Substitutions in a minibinder against a Ruegeria c-type cytochrome

The target is a c-type cytochrome from an unclassified Ruegeria: MKHKTLLSAAVICAIGGLALADSHSEGEFAKQIKARQAQMTIYSYNLGILGGMAKGEAEYDSEAAALAANNLAVATTIWMPSTWPQGSDNAATKGTRALPAIWEKFEDVGAKSQNLATAVAKLQESAGTDLDSLKAAIGPVGEACGACHKPYRAEK

The starting minibinder has 87 residues: SADEAFEKFKKAGEDAFAAYNEEVKANKDDVDPEDAIAEFEAMAKAFDKELKKQFGGLEKLDYLMFKAIVISMQAKQMAKLKEILAS

Computed backbone of the complex, before any changes:
Amino acid sequence: MKHKTLLSAAVICAIGGLALADSHSEGEFAKQIKARQAQMTIYSYNLGILGGMAKGEAEYDSEAAALAANNLAVATTIWMPSTWPQGSDNAATKGTRALPAIWEKFEDVGAKSQNLATAVAKLQESAGTDLDSLKAAIGPVGEACGACHKPYRAEK
Amino acid sequence: SADEAFEKFKKAGEDAFAAYNEEVKANKDDVDPEDAIAEFEAMAKAFDKELKKQFGGLEKLDYLMFKAIVISMQAKQMAKLKEILAS
Repeated sequence: MKHKTLLSAAVICAIGGLALADSHSEGEFAKQIKARQAQMTIYSYNLGILGGMAKGEAEYDSEAAALAANNLAVATTIWMPSTWPQGSDNAATKGTRALPAIWEKFEDVGAKSQNLATAVAKLQESAGTDLDSLKAAIGPVGEACGACHKPYRAEK
Repeated sequence: SADEAFEKFKKAGEDAFAAYNEEVKANKDDVDPEDAIAEFEAMAKAFDKELKKQFGGLEKLDYLMFKAIVISMQAKQMAKLKEILAS
């Protein structure tokens, strides 16, 4: 058997470490991306409850509406800057739609996050009052979310 | 883009509801208030079905953002209809 030839091929297969480095590079910020996406999932879940009641897809329940709005409000207070490391954008990292512009305009991202918190606070004040109050307050929350997604998230 | 398509879709809805409200206003003496509200609600349900058809395939949060905006837009237009009917 030509043992040295096969061992030499194993050394050349260390160039496949370039492919392993590529896989490592693609997963570098996976935990951070997953964590910030989980916050978005919490928004989605609770906004879905409120939207369903507002459209008569579920019966309006004052306590359930107040709870869902409170969950949204609590979620806006979760401050996780460590989940936004430089290089975790969609140009440098797989598994995210976050645009590089986030890091170029981080003050604007902060302002839009505050606008969301303000809209959610108004929703929290009124969602449990009655159905009409919920309907009036839910749209500004949607607009505040979209204001961040338009400039800072890639189209699918 | 989905945002551009939604903006056009939202505008078309706003205009359609506003046009309906103006028709009710012009014929107020011939309109039963409960029937006018019921017709508005039927239009809103048809608009909601079209919203889900055009945008329901988006990521969940994106669809729910658009739905939330439509909910408040329709609530505002319904409030205007009720003001017309009460005047």

All structures and binding outcomes here are computed predictions, and none has been tested by experiment.

1. The first round changes M to E at position 65, on binder helix 3, where methionine lies against the target's C145, G146 and H149. Predicted affinity falls sharply relative to the starting design, which remains the parent. No reliable pose emerges, probably because a carboxylate is costly to bury on this largely nonpolar patch.

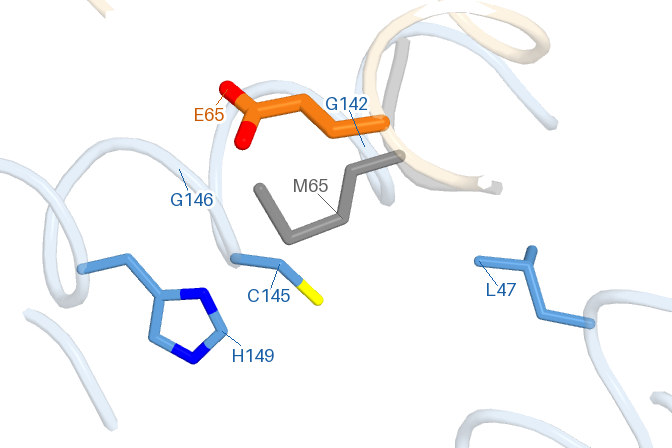
M (gray) to E (orange) at position 65, overlaid on the parent's pose, with target L47, G142, C145, G146 and H149 in blue. The close-ups each come from a single predicted structure, whose polar contacts are dashed; some don't hold up in repeat predictions, and the text doesn't count them.

2. On the same helix, I to S at position 71 replaces a side chain that touches target G51, A54, K55, K135 and I138. This is predicted to be strongly deleterious. The binder can no longer be placed with confidence; serine is presumably too small and polar to fill the space between these target helices.

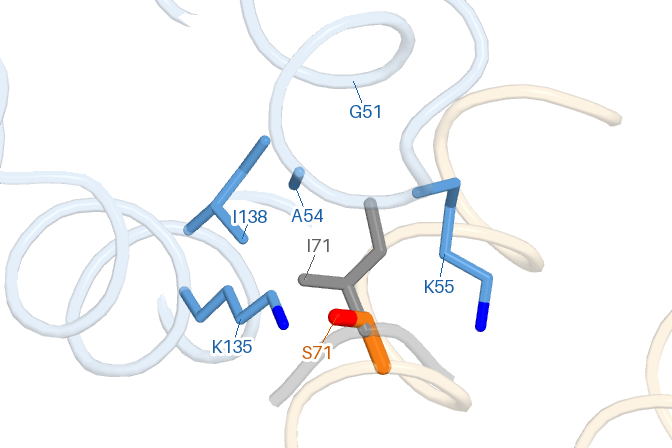
I to S at position 71, with target G51, A54, K55, K135 and I138.

3. Next comes M to Y at position 65, again over target C145, G146 and H149. Predicted affinity decreases. Tyrosine keeps those contacts and adds target G142, so lost contact is not the explanation. A rigid ring may simply fit this surface less well than flexible methionine.

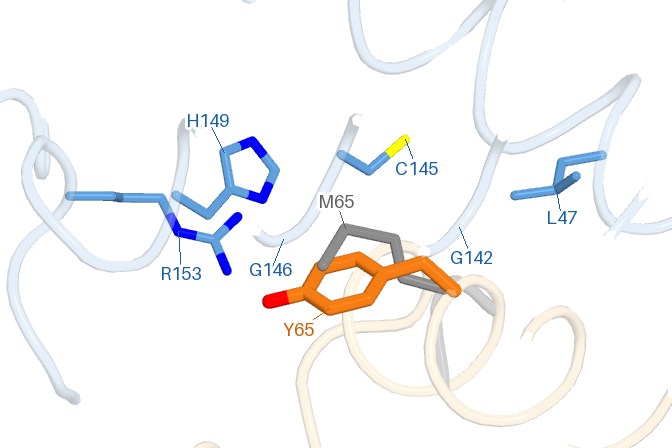
M to Y at position 65, with target G142, C145, G146 and H149.

4. This round combines D to E at position 48, L to Q at position 61 and I to K at position 71. D48, on helix 2, forms a salt bridge with target K55; L61, on helix 3, touches target M40, Y43, S44 and H149; I71 sits beside target K55 and K135. The set is predicted to destabilize the complex severely. The pose becomes uncertain. A lysine among lysines is a plausible cause, but the substitutions cannot be separated.

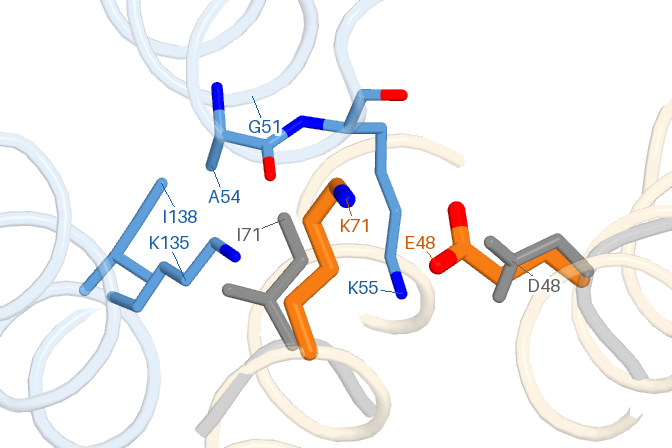
I to K at position 71 and D to E at position 48, overlaid on the parent's pose, near target K55, K135 and I138.

5. D to W at position 48 comes with I to D at position 71 and A to D at position 75. In the parent, D48 and I71 share target K55, while I71 and A75 share target K135. Predicted affinity drops steeply, and no dependable pose is found. The aspartates might have paired with those lysines, but the loss of nonpolar packing, or the bulk of tryptophan, may outweigh any attraction.

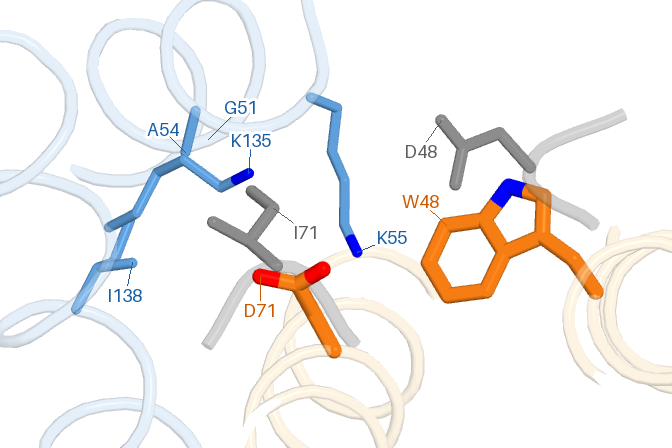
I to D at position 71 and D to W at position 48, near target A54, K55, K135 and I138.

6. In the loop before helix 3, E to D at position 59 shortens a side chain that forms salt bridges with target R97 and R153. Predicted affinity rises, and this variant becomes the parent. D59 only grazes target R97, R153 and K156, so the contacts do not explain the gain. Aspartate may suit the loop's conformation better while keeping its negative charge.

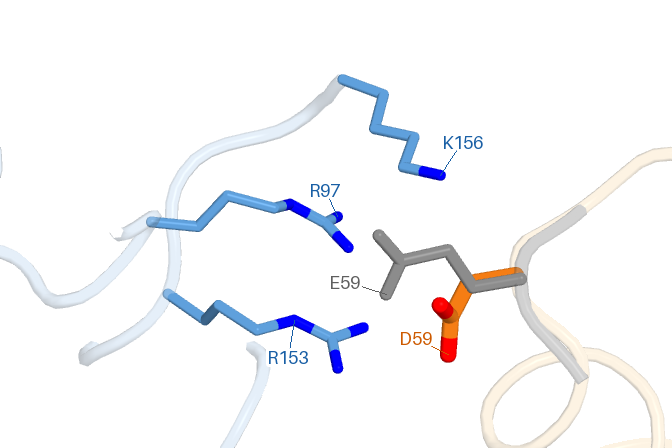
E to D at position 59, with target R97, R153 and K156.

7. Three substitutions arrive together: A to E at position 12, L to F at position 61 and K to E at position 67. A12, on helix 1, has no lasting target contact; L61 meets target M40, Y43, S44 and H149; K67, on helix 3, touches target G51 and K55 and pairs with E57. The combination is predicted to improve binding, and all three are carried forward. F61 additionally reaches target L47 and C145, E67 pairs with target K55 despite the nearby negative E57, and E12 stays out of the interface. Binder D62 loses its salt bridge to target R97, I71 its contact with G51, and Q74 its hydrogen bond to K55. Fuller aromatic packing or the new charge pair could be responsible, but neither is tested alone.

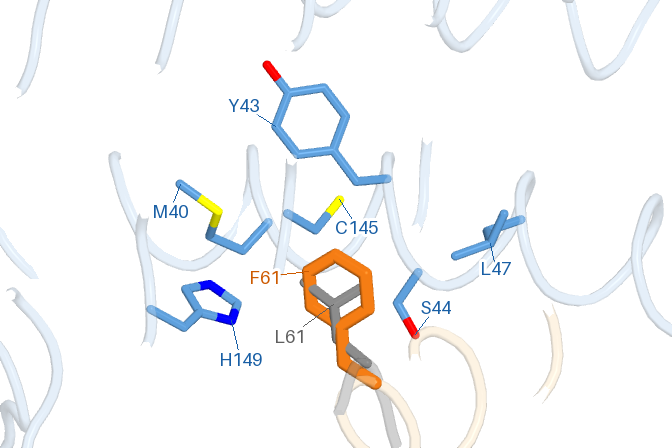
L to F at position 61, with target M40, Y43, S44, L47, C145 and H149.

8. S to H at position 72 replaces a helix 3 serine that hydrogen bonds to the target backbone at K135, A136 and G139. A large decrease in predicted affinity follows, with no convincing placement of the binder. So close an approach to the backbone probably leaves no room for an imidazole ring.

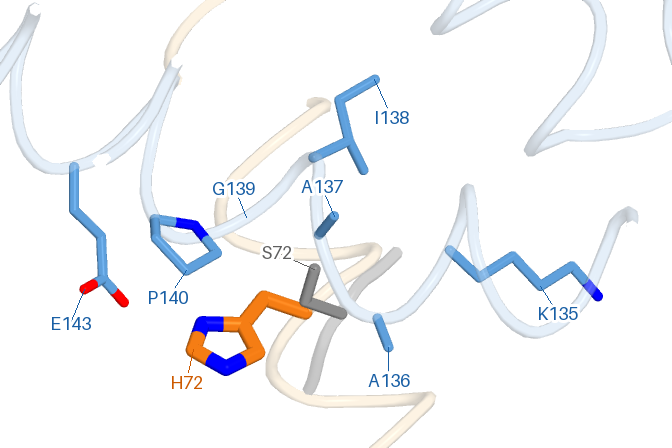
S to H at position 72, with target K135 through P140 and E143.

9. E to R at position 67 reverses the charge of the residue paired with target K55. The substitution is predicted to be neutral, so the parent keeps E67. Arginine pairs with target E57, touches G51 and hydrogen bonds to the G48 backbone. Elsewhere, binder Q74 regains target K55, while binder L64 loses target L47. With both charges available on the target, either sign can apparently find a partner.

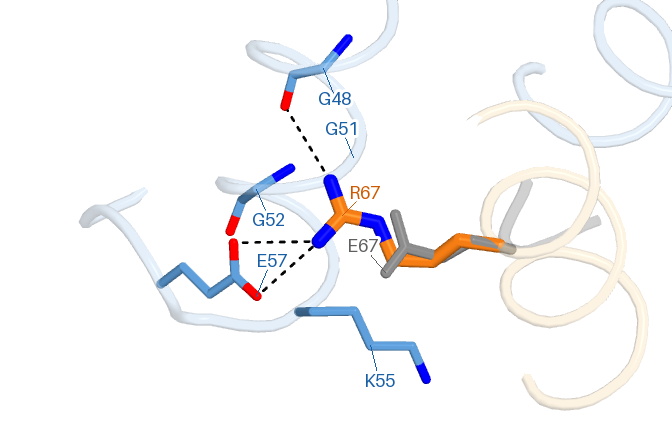
E to R at position 67, with target G48, G51, G52, K55 and E57.

10. F to Y at position 61 adds a hydroxyl to the ring lying among target M40, Y43, S44, L47, C145 and H149. This is predicted to impair binding. Tyrosine loses M40 and L47, which suggests that its polar tip keeps the ring from settling into the most hydrophobic part of the site.

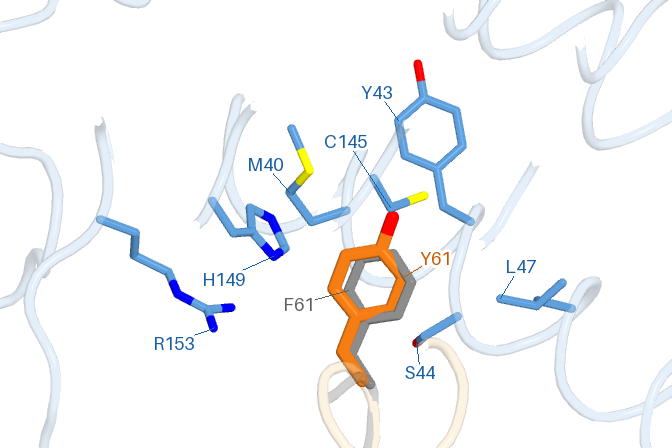
F to Y at position 61, with target M40, Y43, S44, L47, C145 and H149.

11. The middle of helix 3 receives L to F at position 64, E to D at position 67 and A to F at position 68. L64 rests on target S44, L47 and G48, E67 pairs with target K55, and A68 touches target I138. Predicted affinity falls markedly. The binder shifts: F68 meets target L47, G51 and I138, F64 only brushes K55, and D67 keeps the salt bridge. Binder F61 and M65 both lose some packing, although new salt bridges form at the periphery. Bulk at position 68 may lever the helix out of place, but that substitution is not isolated.

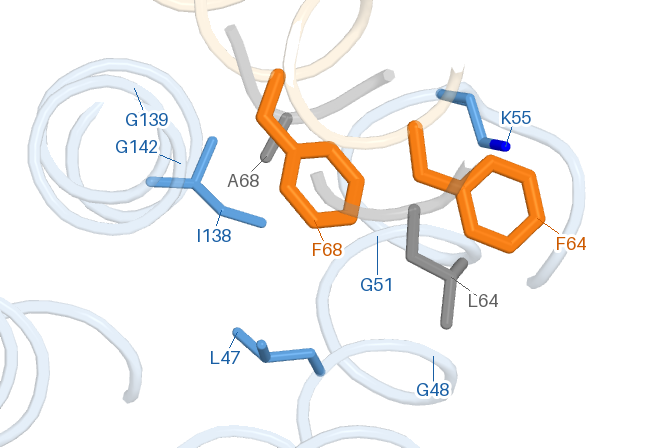
A to F at position 68 and L to F at position 64, near target L47, G48, G51, K55 and I138.

12. Farther along helix 3, A to L at position 75 enlarges a residue that rests against target K135. The change is predicted to destabilize the complex greatly. With no trustworthy pose to inspect, the likeliest inference is that the helices approach too closely here to admit leucine.

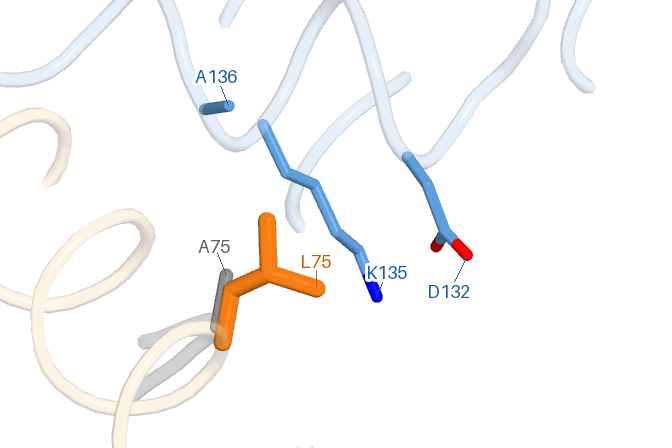
A to L at position 75, with target D132, K135 and A136.

13. L to Y at position 64 changes the side chain covering target S44, L47 and G48. Predicted affinity increases, and Y64 joins the parent. Tyrosine has the same neighbors, while binder E67 and I71 gain contact with target G51 and binder F61 loses target L47. A flat ring may cover the shallow surface at target G48 better and slightly reseat the helix.

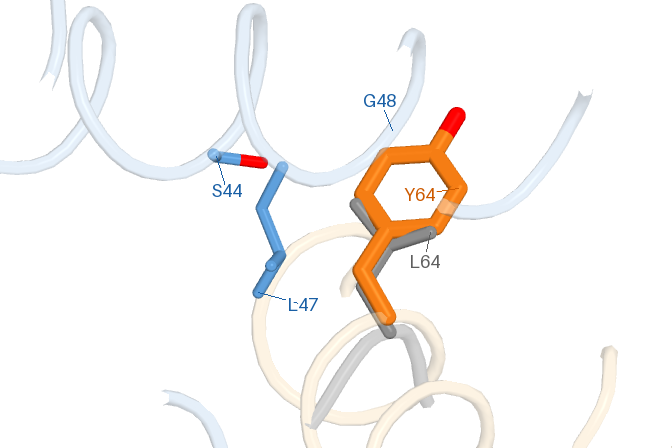
L to Y at position 64, with target S44, L47 and G48.

14. This round makes D to G at position 3, M to R at position 65 and S to P at position 72. D3, on helix 1, touches target K150, M65 covers target C145, G146 and H149, and S72 bonds to the target backbone. Together they are predicted to be highly deleterious. G3 makes no persistent contact, R65 brings positive charge near target R153, and P72 touches target G139 without the serine's hydrogen bonds. Proline may also distort helix 3, and any of these effects could contribute.

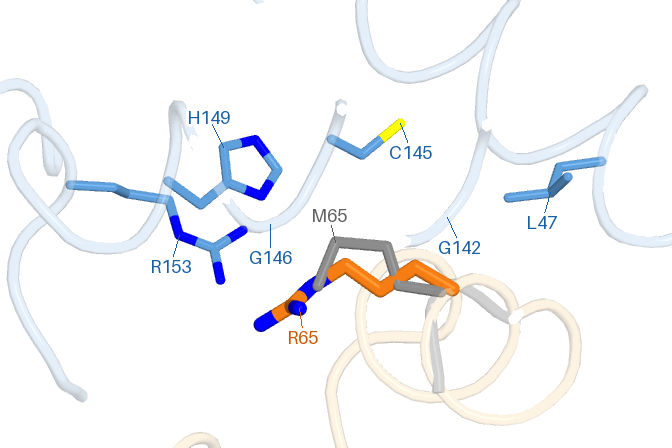
M to R at position 65, with target G142, C145, G146, H149 and R153.

15. On helix 2, K to E at position 53 reverses a charge that has no sustained contact with the target. Predicted affinity is essentially unchanged, and the parent retains K53. Glutamate also stays clear of the target, which probably explains the indifference, although binder E7 loses its salt bridge to target K150 and binder M65 its contact with H149.

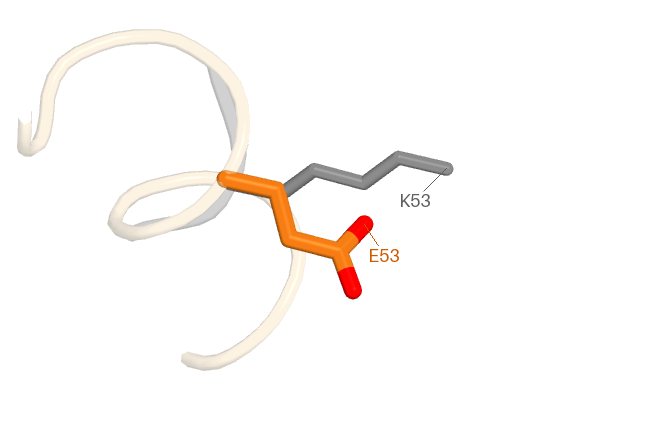
K to E at position 53, with no target residue near enough to draw.

16. I to L at position 71 moves a methyl branch in the side chain lodged among target G51, A54, K55, K135 and I138. The substitution is predicted to impair binding severely, leaving the pose unresolved. Since leucine matches isoleucine in size and hydrophobicity, this site seems to select for shape as well as nonpolar character.

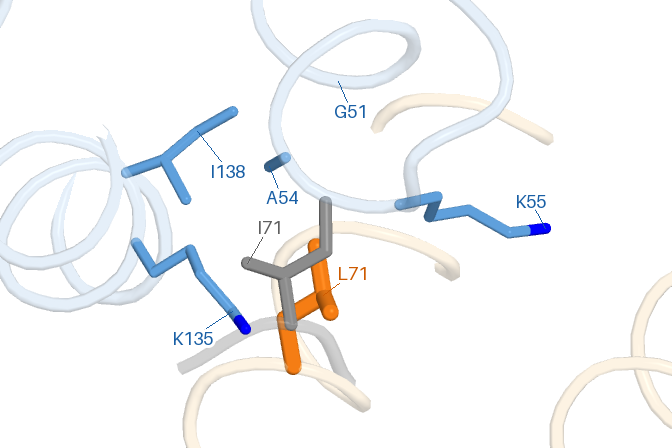
I to L at position 71, with target G51, A54, K55, K135 and I138.

17. D to L at position 48 removes the helix 2 carboxylate lying against target K55. Predicted affinity falls. Leucine still touches that lysine, while binder F61 regains target L47 and binder M65 loses target H149. D48 shows no steady salt bridge in this parent, but its charge may still complement the lysine.

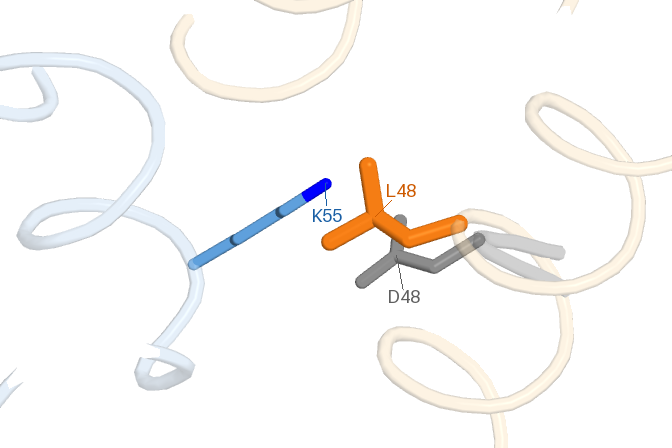
D to L at position 48, with target K55.

The best design overall comes from round 13, with predicted affinity far above that of the start. It carries A to E at position 12, E to D at position 59, L to F at position 61, L to Y at position 64 and K to E at position 67.

Its sequence is: SADEAFEKFKKEGEDAFAAYNEEVKANKDDVDPEDAIAEFEAMAKAFDKELKKQFGGLDKFDYYMFEAIVISMQAKQMAKLKEILAS

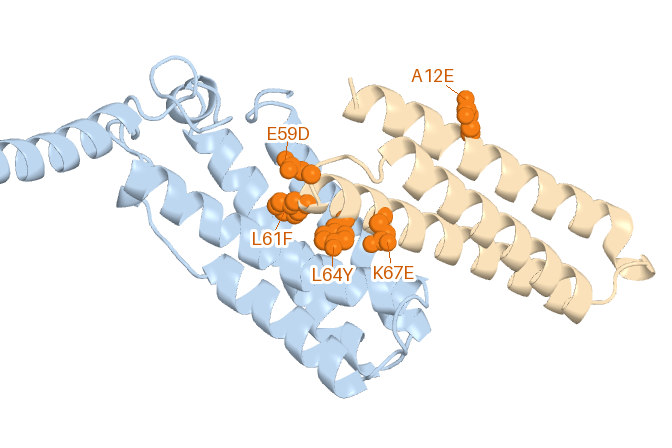
The final complex, with the target pale blue, the binder pale orange and side chains that differ from the start as orange spheres.

The predictions favor a binder that lays helix 3 closely against the target's glycine-rich helical surfaces. Its packing rests on phenylalanine at position 61, tyrosine at 64, methionine at 65 and isoleucine at 71, although F61 was introduced only alongside other substitutions. Where the helix meets target K135 through G139, small residues are preferred: serine at 72 for backbone hydrogen bonds, alanine at 75 and, less certainly, alanine at 68.

Around this core, the predictions favor aspartate at binder positions 48 and 59, near basic target residues, and accept either glutamate or arginine at 67. They argue against charge or tyrosine at 65, a ring hydroxyl at 61, added bulk at 72 or 75, and every replacement tried at 71, even leucine.